The binder covers a patch on ATP synthase subunit delta from Alphaproteobacteria where a helix lies beside a set of strands. Leucines, isoleucines and valines give this surface a hydrophobic middle, and charged side chains line its edges.

The target sequence is: MIQTSETAQRYARALFELAQDKGDLATIHKDFRAFAALIKTSADLRKLLDSPAFSRDVKVSALAEIAKKAGYSPLFGKFLGTMATNGRANDILGAEFAFDQFYAKQRGVQRAIVRTAKEMTGAEKSRIESLLARVVGGDVELTSEVDPSLIGGIQLRLGSKLVDASVAKKLERMNTVMKGA

The starting design, a 72-residue minibinder, is: MSEEEKRELLRRLAAHFPGTTEEELLERLRRVFGLADDEEVYEFIKAQAGLSPQGFAPLAAVLKVAEERANQ

Computed backbone of the complex, before any changes:
């Protein structure tokens, strides 16, 4: 199992929290994984990051050029520069590992509740679980509940998100229009 | 909402529906969720987008399943 330094973990957590606050978490994750893949396949890049023979300024300049050419988000480009400026370029790969663990933990097993007016079949439940898992890219625990007040259709809660495709909600929207008459 | 914002929102959602035109996706959303026009659809999409890694996953899943149930 890959281990990371406390320093790498601190940088990764700071990036994670900032990316989460800005709503850039998926973008930063994509960019970080792409850069980690580049580190793993380029001996020249590993030498640049790990060797004390290169000054901090050289590392910062090289990382900025790579980020520009790759089209990474400004936040991720700045993060790479910050790590190099602080003499931590050799911790970037460890920071990716830690970031990926924070990202996976947030996305861990997602609990979802699906509500329908009549009992859902096992096949329907399994279909929803598969669709959610595929789209989320992780495990989903789906609980089904019966709520006759929906009249028909379905309602899905995943974390703080509620998506309502119930007949009751459609009728509520239509009644607003008809009240004007 | 700007035309650029509308295009970006719809592009992000459409990634879950390969082979579907944007016009077709808008019509499906209007039908399934009982929305009056395309402007209402864009506001609905924006409200569902969120800023989390789950993005449009809940909306995409509900749309797919709701249509399958309606076609039964």

Every structure and every verdict on binding here is computed rather than measured. Each mutant is made from, and compared with, the parent, meaning the best design up to that point. All target residues mentioned have numbers above 100, so lower numbers always belong to the binder.

At the start, the binder's helix 4 lies across the hydrophobic patch, with its Glu68 and Arg69 forming salt bridges to the target's Arg127 and Glu124. Helices 2 and 3 and the loop between them meet the target between Lys161 and Arg173.

The mutant carrying Phe44Val is predicted to underperform the parent in binding the target. Phe44, in helix 3, only grazes the target's Arg173, and with valine there the complex cannot be modelled reliably. So faint a contact hardly explains the loss. The large ring may instead support the binder's own fold, a job that a small branched side chain would do poorly. The parent stays.

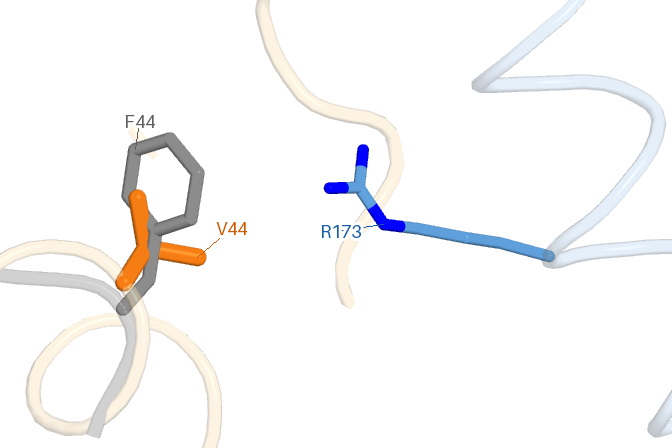
Phe44Val near the target's Arg173, with the mutant laid onto the parent's pose; in the close-ups the old side chain is gray, the new one orange and target residues blue. Throughout, dashed lines are the polar contacts of just the one model drawn; the text counts only contacts that most of the models share.

When it comes to Gln54Thr/Ala61Ile, predicted binding gets better. Both positions are in helix 4. Gln54 only brushes the target's Gln110, whereas threonine rests against Leu158. Ala61 contacts Leu132, and the longer isoleucine reaches Leu131 as well, while the binder's Lys64 loses its contact with that leucine. Each mutation sets nonpolar atoms against a leucine, which plausibly helps, though their shares cannot be separated. This mutant becomes the parent.

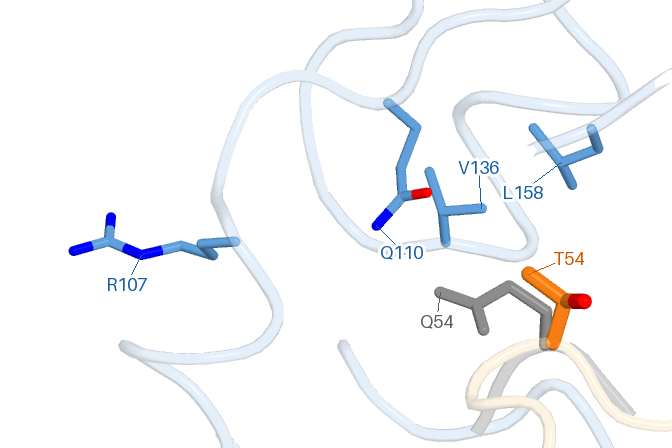
Gln54Thr, with the target's Arg107, Gln110, Val136 and Leu158.

Once Gly34Glu is made, the binder is expected to grip the target far more loosely than the parent does. Gly34 sits in the loop after helix 2, just within reach of the target's Lys170 and Arg173. An acid beside these basic residues looks attractive, yet no dependable pose emerges. Glycine allows backbone angles that other residues resist, so this loop, in its present surroundings, may struggle to take a side chain. The mutation is set aside.

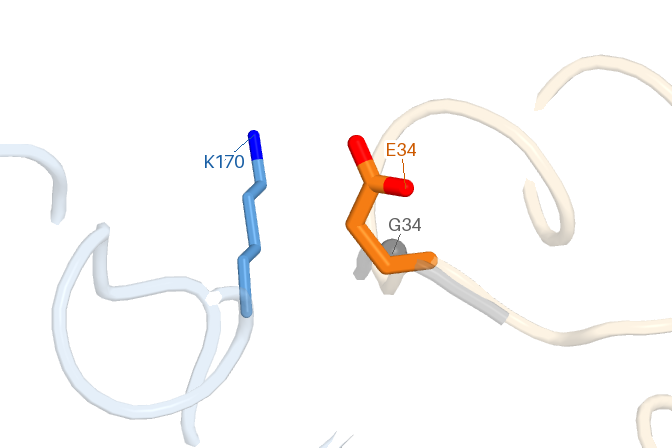
Gly34Glu, with the target's Lys170.

Should Pro58Met be made, recognition of the target is predicted to improve. Pro58, in helix 4, contacts the target's Leu158 and Lys161. Methionine keeps both and extends to Leu156, Arg157 and Val163, probably because its long, flexible side chain can mould itself to the strands. Elsewhere, the binder's Arg69 picks up a contact with Thr116, and its Gln48 gives up a backbone hydrogen bond with Lys161. Met58 is carried forward.

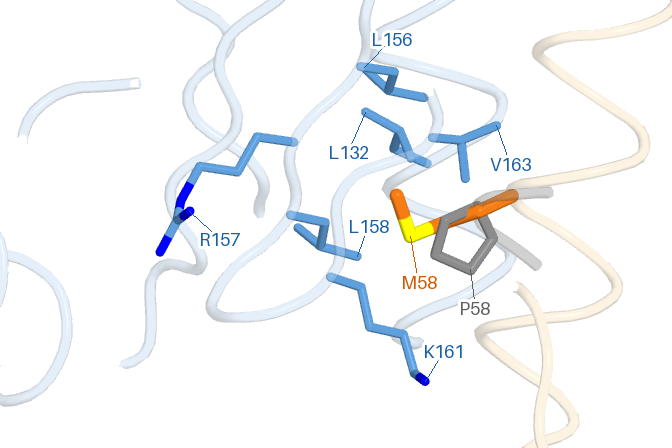
Pro58Met, with the target's Leu132, Leu156, Arg157, Leu158, Lys161 and Val163.

Introduced into this binder, Arg31Glu/Met58Trp is a large setback for predicted binding. In the parent, Arg31 of helix 2 makes a backbone hydrogen bond with the target's Lys170, and Met58 spreads over the strands. The mutant has no trustworthy pose, so its contacts cannot be read. A rigid tryptophan may be too bulky for the space methionine fills, but the charge reversal at position 31 could also be responsible. Neither mutation is kept.

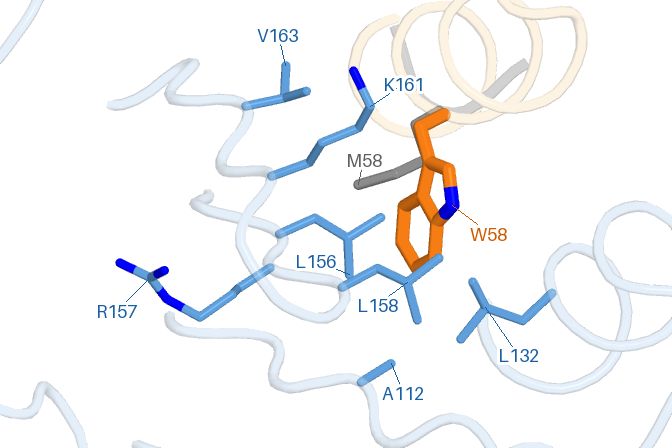
Met58Trp, with target residues including Leu132, Leu156, Leu158, Lys161 and Val163.

With Leu35Ala/Ala49Phe introduced, the computed affinity falls. The loop residue Leu35 lightly touches the target's Arg173, and alanine makes no lasting contact. In helix 3, Ala49 skims Lys161, while phenylalanine lies against Val163. The new hydrophobic contact does not bring a net gain, perhaps because the ring crowds the interface or because trimming the leucine loosens the loop. The parent is unchanged.

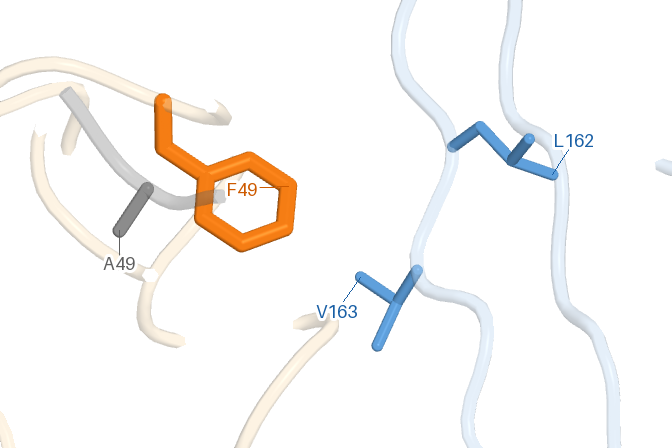
Ala49Phe, with the target's Leu162 and Val163 and the parent laid onto the mutant's pose.

The binder carrying Arg69Glu is predicted to bind less well than the parent. Arg69, near the end of helix 4, rests on the target's Thr116, donates a hydrogen bond to the backbone of Lys118 and forms a salt bridge with Glu124. Glutamate loses these interactions and puts a negative charge close to Glu124. An attraction becomes a repulsion, the likely cause of the drop, and Arg69 stays.

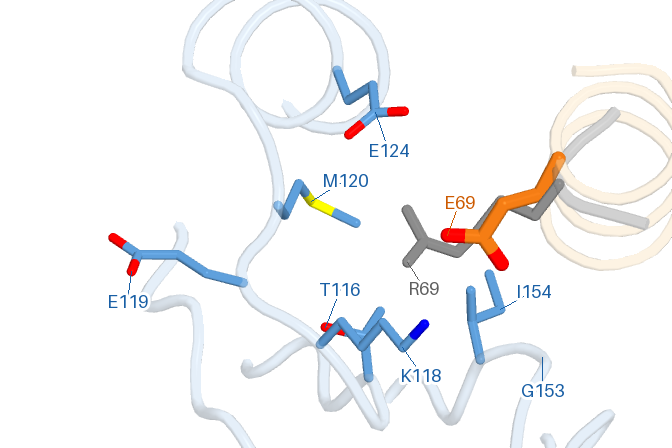
Arg69Glu, with target residues including Thr116, Lys118, Glu124 and Ile154.

As for Glu40Lys/Gly55Leu/Leu59Tyr, modelled binding gets worse. Position 40, in helix 3, has no persistent contact with the target as either residue. In helix 4, Leu55 settles on the target's Lys161 and Tyr59 on Val163, where the original residues make only glancing contact. The added packing does not explain the decline, which might come from strain within the binder or from its altered charge. All three mutations are dropped.

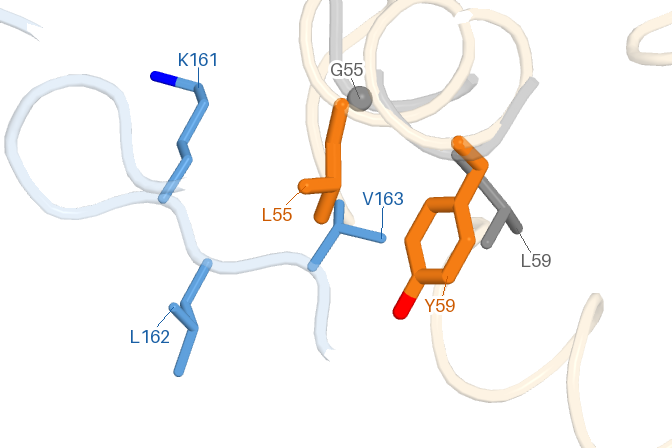
Gly55Leu and Leu59Tyr, with the target's Lys161, Leu162 and Val163.

Once Lys64Leu is made, the binder is expected to hold the target about as tightly as the parent does. Lys64, in helix 4, has no stable contact in this parent, and leucine merely brushes the target's Arg127. A hydrophobic side chain seems to offer little when it has almost nothing to bury itself against. The parent keeps its lysine.

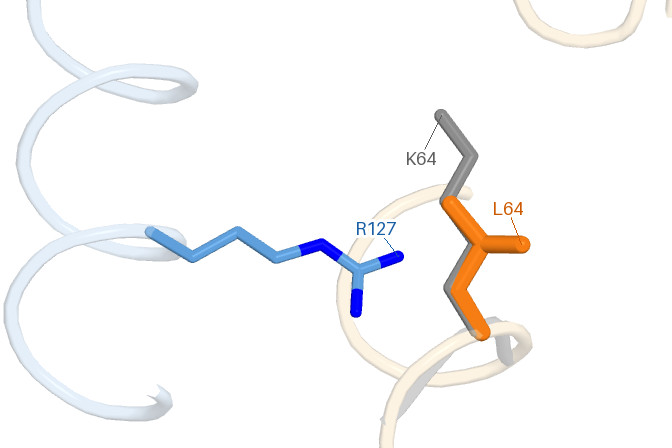
Lys64Leu, with the target's Arg127 and the parent laid onto the mutant's pose.

Should Ala57Gly/Ala66Met be made, predicted recognition of the target improves. Both lie in helix 4. Glycine weakens the contact that Ala57 makes with the target's Val135, but the binder's Ile61 now reaches that valine. Ala66 is almost too short to touch Ile154 and Ala165, whereas methionine lies against both and against Gly153. The binder's Arg69 also trades Thr116 for Ile154. Filling the space over the target's loops is a plausible source of the gain, although the glycine may help helix 4 settle. The pair passes into the new parent.

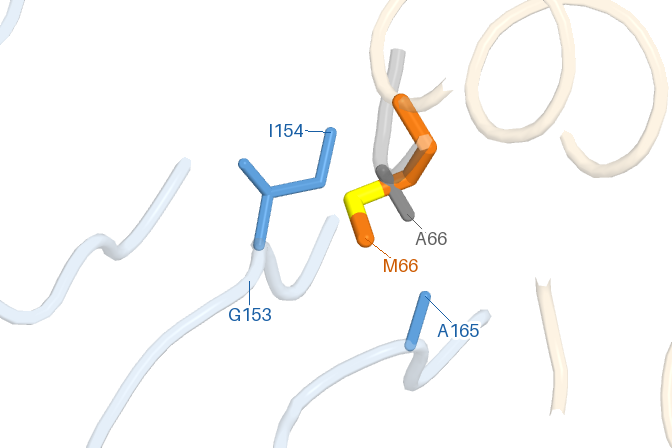
Ala66Met, with the target's Gly153, Ile154 and Ala165.

Introduced together, Gly34Glu/Phe44Tyr/Leu51Asp is an improvement for predicted binding. Where Gly34 only grazes the target's Lys170, glutamate now lies along it and forms a salt bridge. Phe44 contacts Arg173 in this parent, while tyrosine keeps an aromatic ring but lightly touches Asp164 and Ala165 instead. The loop position 51 makes no lasting contact before or after. Elsewhere in the binder, Gln48 gains a contact with Val163, Phe33 loses its backbone hydrogen bond with Arg173, Val62 leaves Ile154 and Met66 leaves Gly153.

Gly34Glu alone is strongly unfavorable in an earlier parent, so its effect appears to depend on context. Its companions here, or the mutations adopted in between, may let the loop present the acid to Lys170. No single mutation can take the credit, and all three are carried forward.

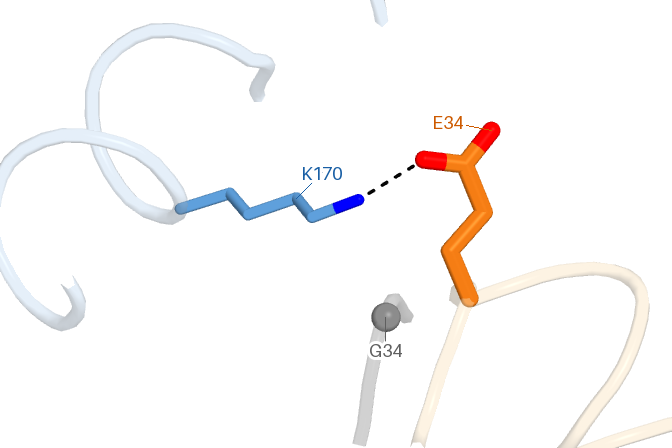
Gly34Glu, with the target's Lys170.

With Val65Tyr introduced, the computed affinity holds about steady. Val65, in helix 4, contacts the target's Glu124, Ile128 and Ile154. Tyrosine keeps these and adds Met120, while the binder's Ile61 gains Ile128 and its Val62 regains Ile154. The site evidently has room for a ring, but the extra contacts bring no clear benefit. Valine is retained.

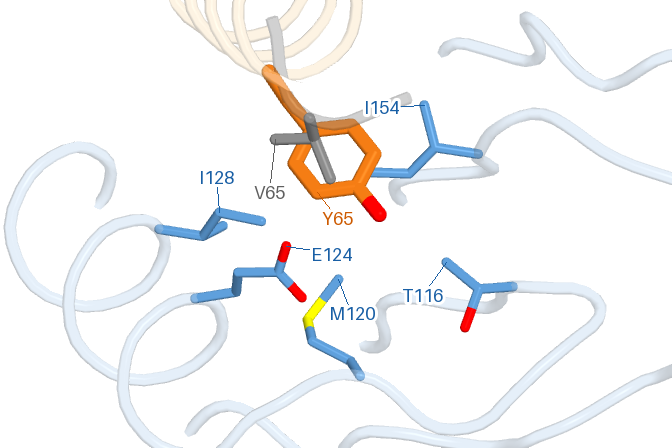
Val65Tyr, with the target's Thr116, Met120, Glu124, Ile128 and Ile154.

The mutant carrying Gly57Ser/Met66Ile is predicted to fall far short of the parent in binding. Serine presses on the target's Val135, which glycine scarcely reaches. Isoleucine keeps the contact with Ile154 but loses Ala165, and the binder's Val65 comes away from Glu124. The shorter, branched isoleucine may fail to span the gap that methionine fills, or serine's polar hydroxyl may sit badly against a valine. The parent stays.

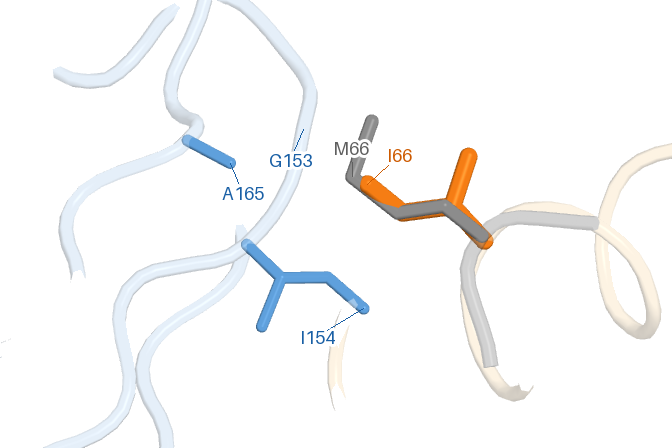
Met66Ile, with the target's Gly153, Ile154 and Ala165.

When it comes to Gln48Asn/Leu59Thr/Glu68Phe, predicted binding gets much worse. Gln48, in helix 3, rests on the target's Val163 and hydrogen-bonds to the backbone of Asp164. Asparagine, one carbon shorter, keeps only the packing. Position 59 remains at the fringe of Val163 as either residue. Phe68 loses both the packing and the salt bridge that Glu68 makes with Arg127. The binder shifts on the target, and its Val65 parts from Glu124. Losing polar anchors on two different helices probably lets it slip, and none of these mutations is kept.

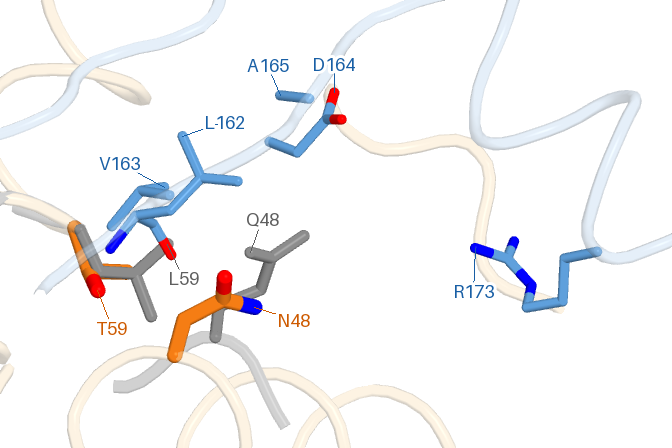
Gln48Asn and Leu59Thr, with the target's Leu162, Val163, Asp164, Ala165 and Arg173.

Once Thr54Leu/Met58Phe is made, the binder is expected to grip the target much more loosely than the parent does. Thr54 rests on the target's Lys161 in this parent, whereas leucine only skims Val135, Val136 and Leu158. Phe58 keeps most of methionine's contacts, exchanging Arg157 for Leu132, and the binder's Val65 loses Glu124. Bulkier side chains at this end of helix 4 may lever it out of position, though the blame cannot be divided between them. Both are discarded.

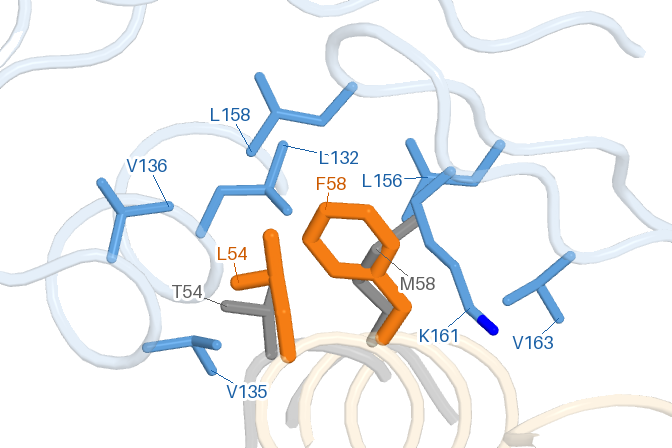
Met58Phe and Thr54Leu, with target residues including Leu132, Val135, Leu156, Leu158, Lys161 and Val163.

The best design overall carries Gly34Glu/Phe44Tyr/Leu51Asp/Gln54Thr/Ala57Gly/Pro58Met/Ala61Ile/Ala66Met. It is predicted to bind far better than the starting design, and its interface is modelled with confidence.

Its sequence is: MSEEEKRELLRRLAAHFPGTTEEELLERLRRVFELADDEEVYEYIKAQAGDSPTGFGMLAIVLKVMEERANQ

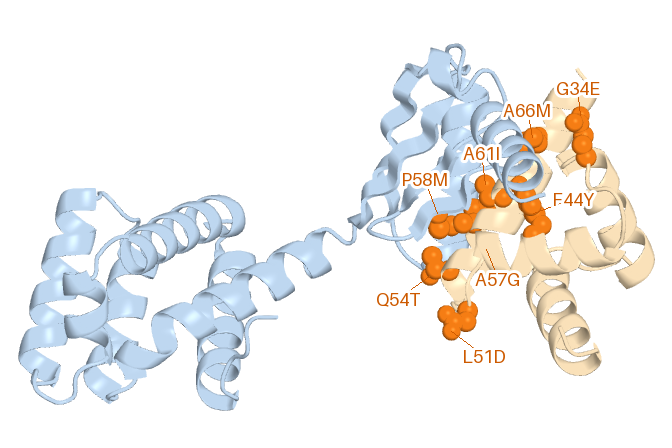
The whole final complex, with the target pale blue, the binder pale orange and the side chains that differ from the start as orange spheres.

The predictions favor a binder whose helix 4 fits the target's hydrophobic patch closely with aliphatic side chains. Position 58 suits a flexible methionine over Leu156, Leu158 and Val163. The best design surrounds it with Thr54 against Lys161, a tiny Gly57, Ile61 against Leu131, Leu132 and Leu156, and Val62 against Leu156 and Val163. Further along, valine suffices at 65 for Ile128 and Ile154, and Met66 spans Ile154 and Ala165, with Phe33 also resting on that alanine.

At the edges, the predictions favor matched polar partners: Arg69 opposite the target's Glu124, Glu68 opposite Arg127, and Gln48 long enough to reach the backbone of Asp164. Glu34 can pair with Lys170, but is favored only in the later design that also carries Tyr44 and Asp51.

They argue against an acid at 69 and against shrinking the aromatic residue at 44 to valine. Combinations that put a ring at 58, pair Ser57 with Ile66, or remove the polar contacts at 48 and 68 also fare badly. Added contact alone is no guide, since larger or greasier side chains at 49, 55, 59, 64 and 65 bring no predicted gain in the mutants tried.